Scientist: The site on the Acinetobacter ribosome silencing factor offers greasy helix and loop side chains beside a strand with exposed backbone groups. How does a nanobody cover the hydrophobic surface while satisfying the polar groups it takes away from water?

The target sequence is: MQAITKKQLLELVNAEVDKLIEDDETLVISDVKQEGHIFVFYADDLLNNPERIILAQEIIEKVEPLFRGKYILID

The starting nanobody is: QVQLAESGGGLVQPGGSLRLSCSASGGIFGDLNMGWYRQAPGKQRELVASIGNAGSGITNYADSVKGRFTISRDNVEKRVYLEMNNLKPEDTAVYYCNAWRGVIAYWGQGTQVTVSS

This is the structural model for those sequences.
């Protein structure tokens, strides 16, 4: 496993998210917590925009596996 | 790991009322944001109402149900409710209970609501 900061991981994750969203869609991952071997990602706008959870889940189900088990958060 | 079970769907006439209930298990209920979504045949699943985690106080409603539907949660019994009043034929759909934490979402199996004369 490779050490990574939150800032670095979020940059990589959002780069992958940007590849998957359509031009009229917006999703920005703003935080991450490591729970065992998986990452739990957060997007702050979801609480006030809950209609977007369907898109967020579809995207992150494709993105999170690219990172699980490969990195360990140091901060 | 979070499991959701809906109940309370059925057939009602226009203008009628129903109360949907959703029980949650397998997680920390207070950490979960909860919601109701619906899907009519040939349509995409859409938000109906949402209620934030315990103590947040945030609720959201689709414009089409404002004033007619009320979402609430019971943190002791670990349930979320949707009180539906003045039902219309366009409310006909499968209603899904939803819970989320971060971008992780859990869905129930759905309960059918049919509004027809």

Colleague: Every structure and effect on binding discussed here is inferred by computation rather than measured. Numbering is sequential along each chain, with no antibody scheme.

In the starting model, the binder's CDR3 loop lies along the strand: V103 forms a backbone hydrogen bond with target F41, and R101 makes a salt bridge with target E35. Binder framework residues Y37, R45 and W107 meet the helix around target I54, while binder I58 and N60 reach the loop at target L47.

Scientist: What happens in a candidate with I58->W and V103->L?

Colleague: It ranks far lower than the start, which remains the working design. In CDR2, I58 rests against target L47, but tryptophan finds no stable partner. Leucine at 103 keeps the backbone bond to target F41 and loses target L46, and several framework contacts with the helix disappear. Extra bulk may disturb the fit, though neither change can be blamed alone.

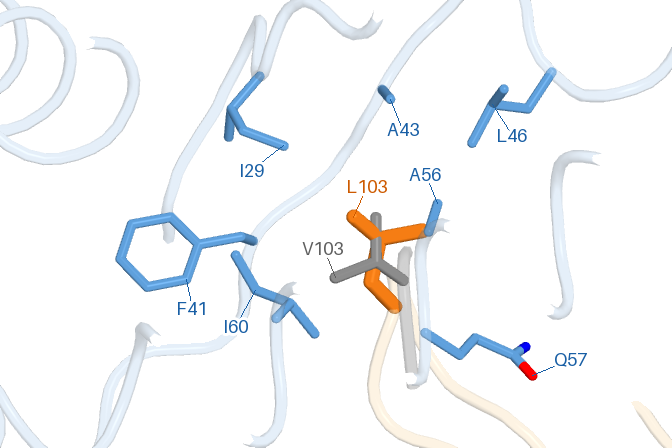
V103->L near target F41, L46, A56 and I60, with the old side chain gray, the new one orange and target residues blue. These views use one predicted model apiece and draw its polar contacts as dashes; the text counts only contacts that most of the models share.

Scientist: And S50->L, in CDR2?

Colleague: The calculation strongly disfavors it. Serine and leucine both touch target P50. Binder N33 gains a contact with target L47, but the framework loses contacts with target E51, I53 and I54, suggesting that leucine props the binder away from the helix.

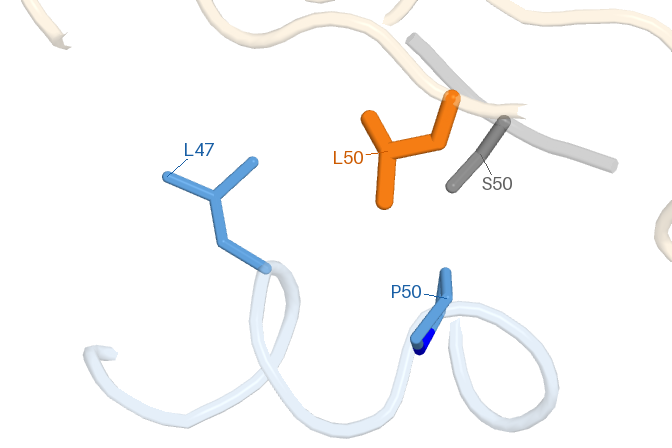
S50->L beside target L47 and P50.

Scientist: How does G102->P fare in CDR3?

Colleague: It ranks far lower. Glycine only grazes target F41, Y42, L46 and I53, yet with proline the binder cannot be placed reliably. Proline's ring may forbid a backbone shape that the loop needs.

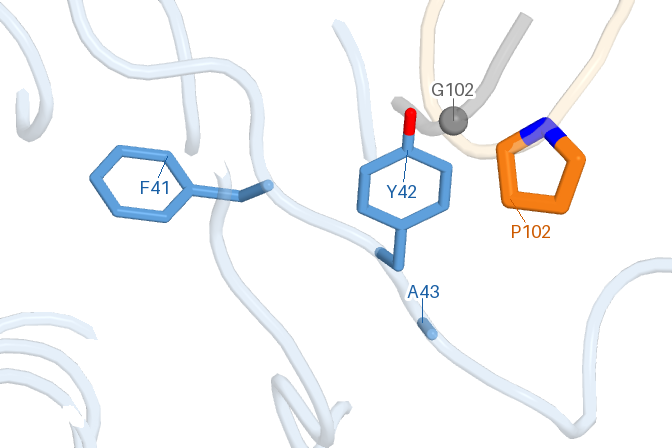
G102->P with target F41, Y42 and A43.

Scientist: What about I104->Y, further along that loop?

Colleague: It outperforms the start in silico and becomes the working design. Isoleucine touches only target V40. Tyrosine keeps that contact, reaches target F41 and I60, and hydrogen-bonds to the backbone of target F39. A ring with a polar tip plausibly suits this mixture of hydrophobic side chains and exposed backbone.

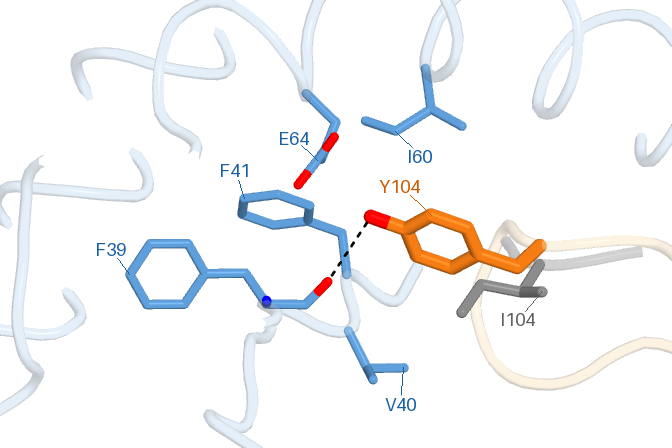
I104->Y among target F39, V40, F41 and I60.

Scientist: Suppose G102->R comes with A105->T.

Colleague: That pair is predicted to be strongly deleterious. In the working design, G102 skims the target, while A105 touches target Q57 and bonds to it through its own backbone. The candidate has no trustworthy arrangement, so contacts cannot tell us which change is responsible.

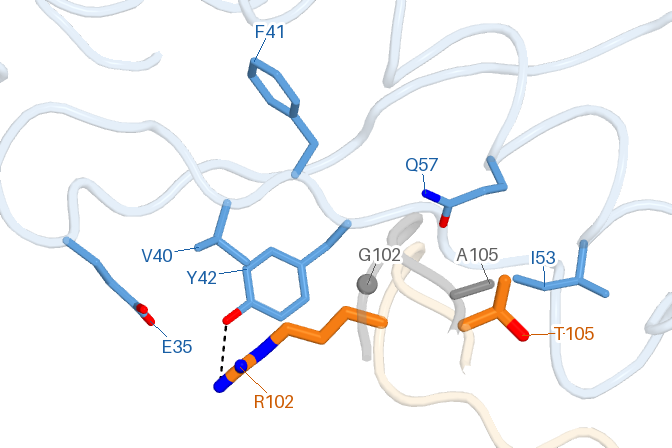
G102->R and A105->T with target E35, F41, Y42, I53 and Q57.

Scientist: What does Y104->K do?

Colleague: It ranks lower, so tyrosine stays. Lysine keeps neither the bond to target F39 nor the contacts with target V40, F41 and I60. A flexible, charged chain seems a poor substitute for a ring on this patch.

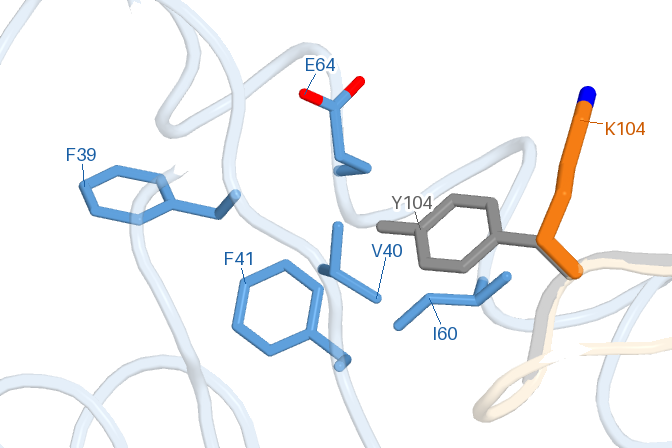
Y104->K near target F39, V40, F41 and I60.

Scientist: And R101->S?

Colleague: It underperforms by a wide margin in silico. The salt bridge to target E35 goes, and serine makes no lasting contact. Binder Y104 gains a bond to the backbone of target F41, while A105 stops resting against target Q57. Serine is probably too short, as well as uncharged, to replace arginine.

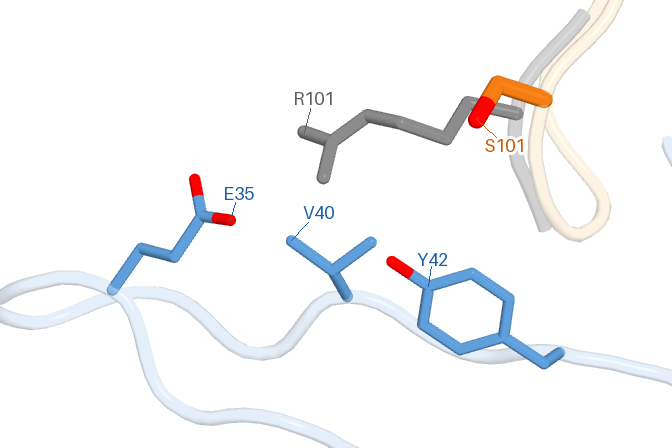
R101->S with target E35, V40 and Y42.

Scientist: How about W100->R together with Y104->I?

Colleague: This candidate ranks far lower. In the working design, W100 covers target L46, L47 and I53, whereas arginine retains only I53. Isoleucine at 104 reaches only target I60. The binder also shifts, with Y37 and R45 leaving target I54. Isoleucine has already ranked below tyrosine, so arginine's share of the loss is uncertain.

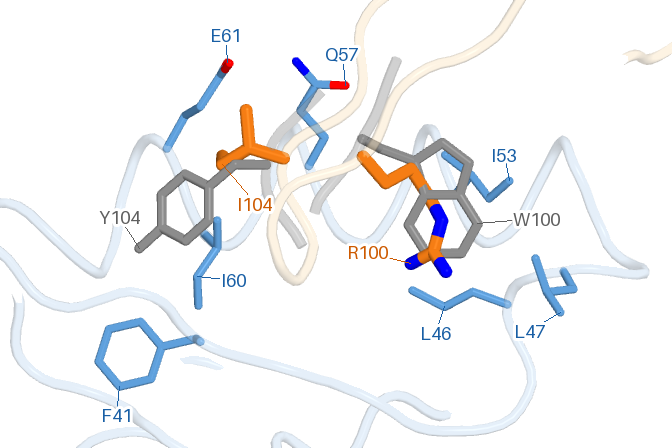
W100->R and Y104->I with target F41, L46, L47, I53 and I60.

Scientist: What comes of A105->V?

Colleague: The calculation disfavors it. Valine still touches target Q57 and adds target I53, but the backbone hydrogen bond to Q57 is lost. The branched side chain may displace the backbone, costing more than the added hydrophobic contact returns.

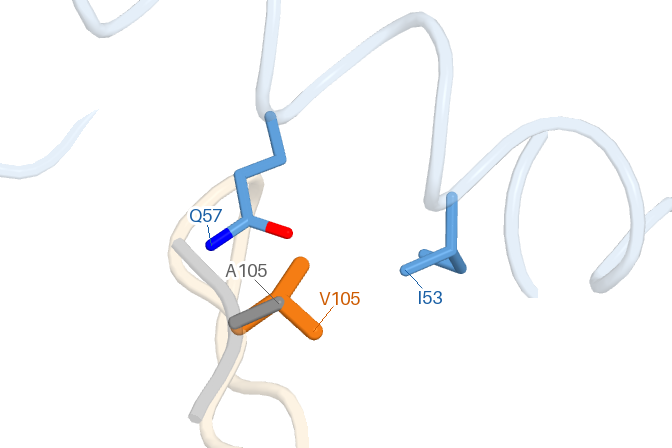
A105->V beside target I53 and Q57.

Scientist: And G102->V with A105->G?

Colleague: Together they are predicted to be strongly deleterious. The model settles on no reliable placement, so the fate of G102's light contacts and A105's bond to target Q57 is unknown. Crowding at 102 and added flexibility at 105 are both possible causes.

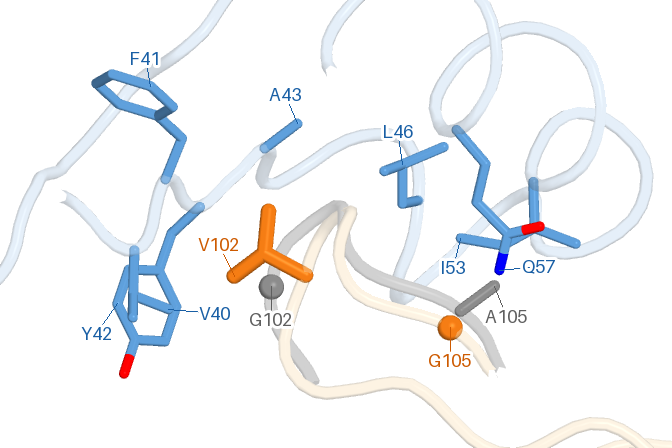
G102->V and A105->G with target F41, Y42, L46, I53 and Q57.

Scientist: What about W100->Y with Y104->H?

Colleague: The pair ranks higher, and both changes enter the working design. Tyrosine at 100 keeps target L46 and I53, gives up target L47, and adds a hydrogen bond to the L46 backbone. Histidine at 104 still covers target V40, F41 and I60, but bonds to the backbone of F41 instead of F39.

Binder V103 also gains target A43 and A105 gains target I53, while Y37 loses I53 and R45 loses target I54. The smaller rings may let CDR3 settle more closely, although neither change is isolated here.

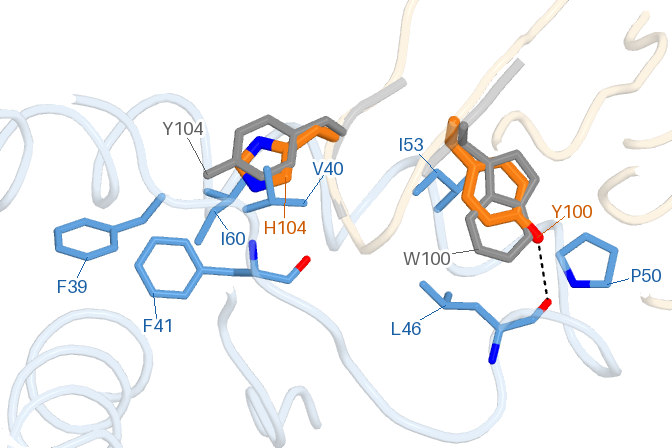
W100->Y and Y104->H among target V40, F41, L46, I53 and I60.

Scientist: How does Y100->E with H104->V compare?

Colleague: It ranks far lower. Both rings, with their hydrophobic contacts and bonds to the backbone of target L46 and F41, are removed, and no dependable complex emerges. Glutamate beside target L46 and I53 could be costly to strip of water, and valine's side chain cannot hydrogen-bond, but either explanation is conjecture.

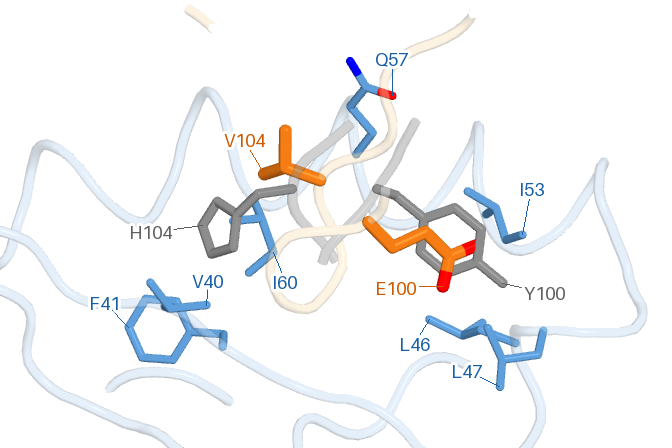
Y100->E and H104->V with target V40, F41, L46, I53 and I60.

Scientist: And Y106->F?

Colleague: It is predicted to be neutral, and the working design keeps tyrosine. Neither ring at this CDR3 position holds a steady contact with the target, so the hydroxyl presumably contributes little to the interface.

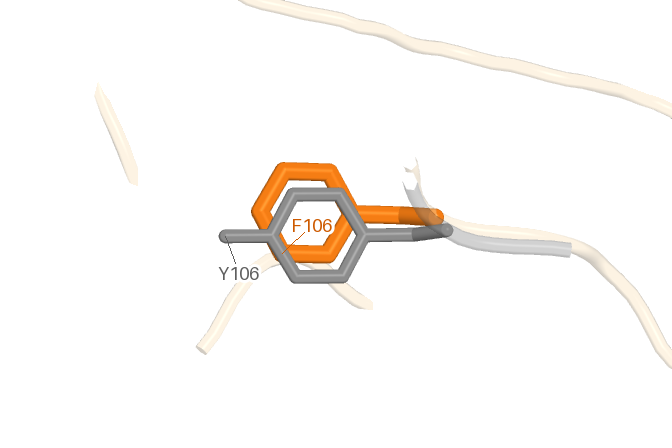
Y106->F, with no target residue close enough to be drawn.

Scientist: What happens with V103->W?

Colleague: The calculation heavily disfavors it. Valine sits among target F41, Y42, A43, A56 and I60 while its backbone pairs with F41. With tryptophan, the binder's position becomes uncertain, probably because this pocket cannot take so large a ring.

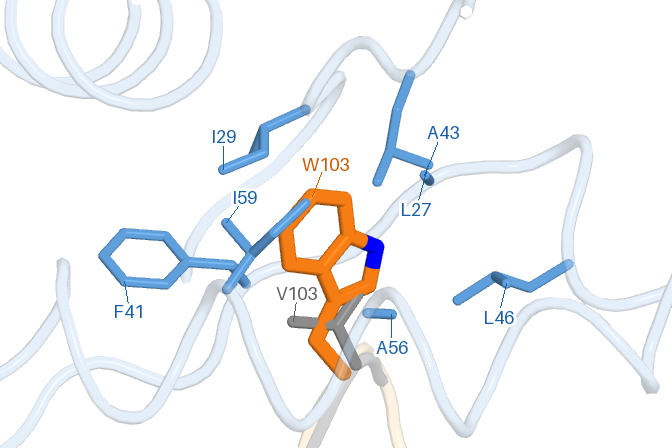
V103->W among target I29, F41, A43, L46 and A56.

Scientist: Suppose I58->L is combined with Y100->F.

Colleague: The candidate ranks about the same, and neither change is carried forward. Leucine keeps target L47 and adds target N48. Phenylalanine loses the bond to the target L46 backbone, but retains contact with L46 and I53 and adds target P50. The ring may matter more than its hydroxyl, unless the changes offset each other.

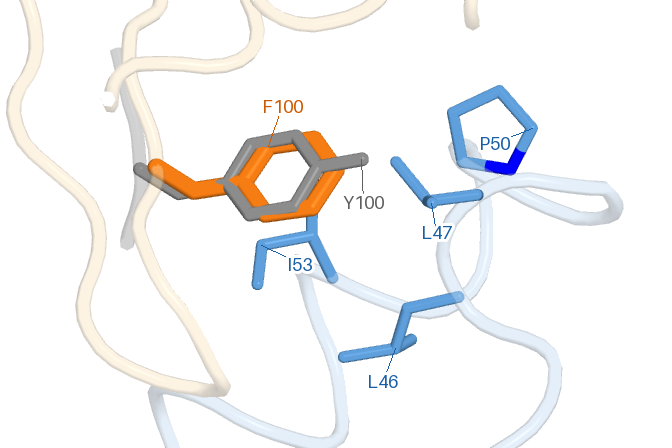
Y100->F with target L46, L47, P50 and I53.

Scientist: What about G102->A?

Colleague: It underperforms severely in silico. Where glycine merely brushes the surface, alanine presses against target Y42, and its neighbors lose contacts: R101 with target V40, and H104 its packing with target F41. Even a methyl group seems to disturb the loop, which fits the large drop in every candidate that replaces this glycine.

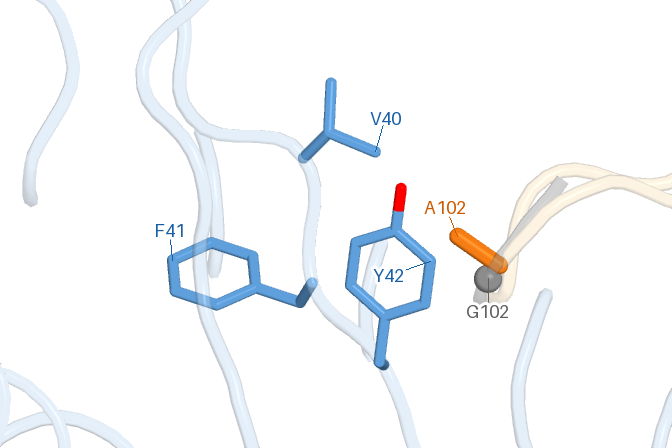
G102->A beside target V40, F41 and Y42.

Scientist: And G52->L, in CDR2?

Colleague: It ranks lower. Leucine makes fuller contact with target L47 than glycine does, and some contacts with target L46, I53 and I54 return elsewhere. However, binder I58 leaves target L47, and binder N60 and Y100 lose their bonds to that loop's backbone. Leucine appears to displace a better set of interactions.

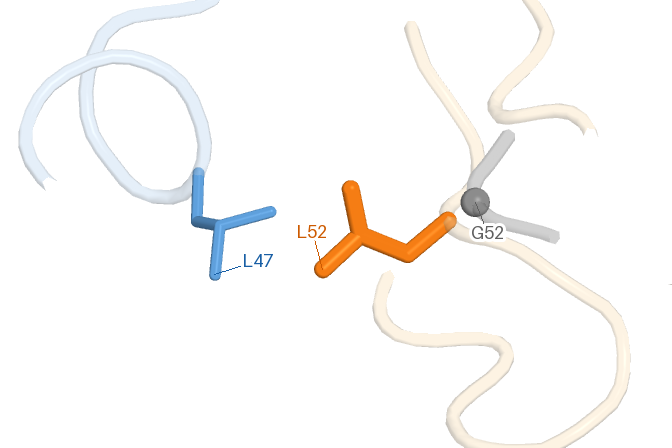
G52->L beside target L47.

Scientist: How does S50->R fare?

Colleague: It is predicted to be deleterious. Arginine keeps serine's contact with target P50 and bonds to the backbone of target L47. Yet binder N60 loses its own bond there, I58 loses its contact, and Y100 loses its bond to target L46. As with leucine, a larger residue at 50 seems to come at its neighbors' expense.

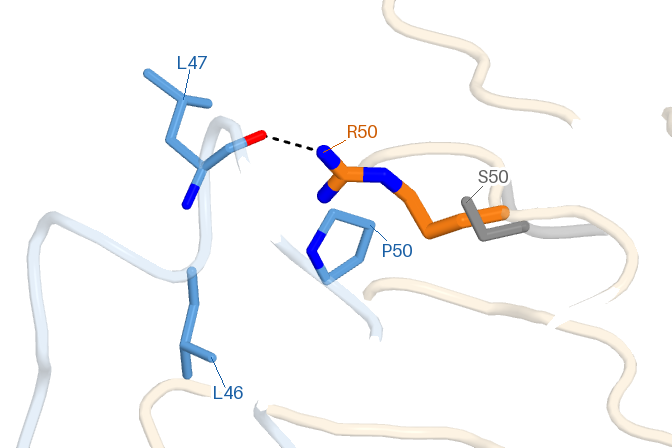
S50->R with target L46, L47 and P50.

Scientist: What does R101->L do?

Colleague: It underperforms in silico. Leucine preserves the contact with target V40 but cannot form the salt bridge to target E35. Together with the serine result, this suggests that the charge matters. Touching V40 may soften the loss, though the two changes are made on different working designs.

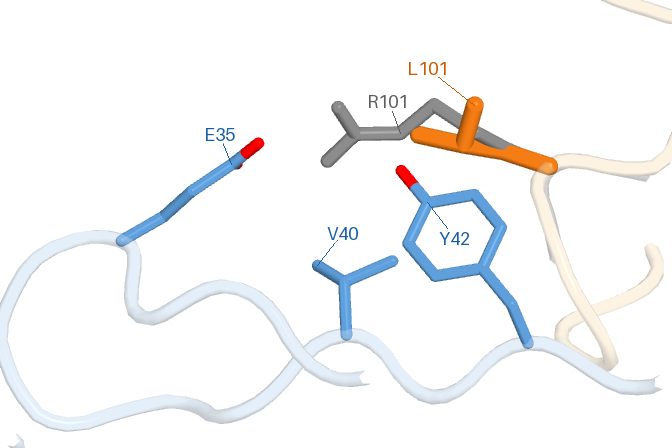
R101->L with target E35, V40 and Y42.

Scientist: Which design is best overall?

Colleague: The one that differs from the start by W100->Y and I104->H. It ranks far higher than the start, and its interface is predicted with confidence.

Its sequence is: QVQLAESGGGLVQPGGSLRLSCSASGGIFGDLNMGWYRQAPGKQRELVASIGNAGSGITNYADSVKGRFTISRDNVEKRVYLEMNNLKPEDTAVYYCNAYRGVHAYWGQGTQVTVSS

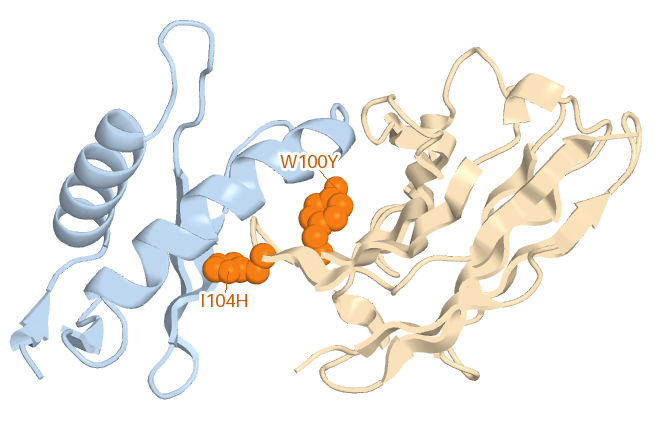
The whole final complex, with the target pale blue, the binder pale orange and the side chains from W100->Y and I104->H as orange spheres.

Scientist: So what does this target want from a binder?

Colleague: The predictions favor a CDR3 fitted closely against the target's strand. That means an aromatic ring at binder position 100, tyrosine or possibly phenylalanine, over target L46 and I53, followed by arginine at 101 for target E35 and glycine at 102. They favor compact valine at 103, its backbone paired with target F41, and a hydrogen-bonding ring at 104 that covers target V40, F41 and I60. Alanine at 105 preserves the backbone bond to target Q57.

Around that loop, binder Y37 and W107 meet the helix, I58 and N60 hold target L47, and small residues are favored at binder positions 50 and 52. The calculation disfavors crowding the tight positions, removing the charge at 101, and trading the rings for charged or aliphatic side chains. A new contact is worth judging by what it displaces, because several candidates gain one and still rank lower.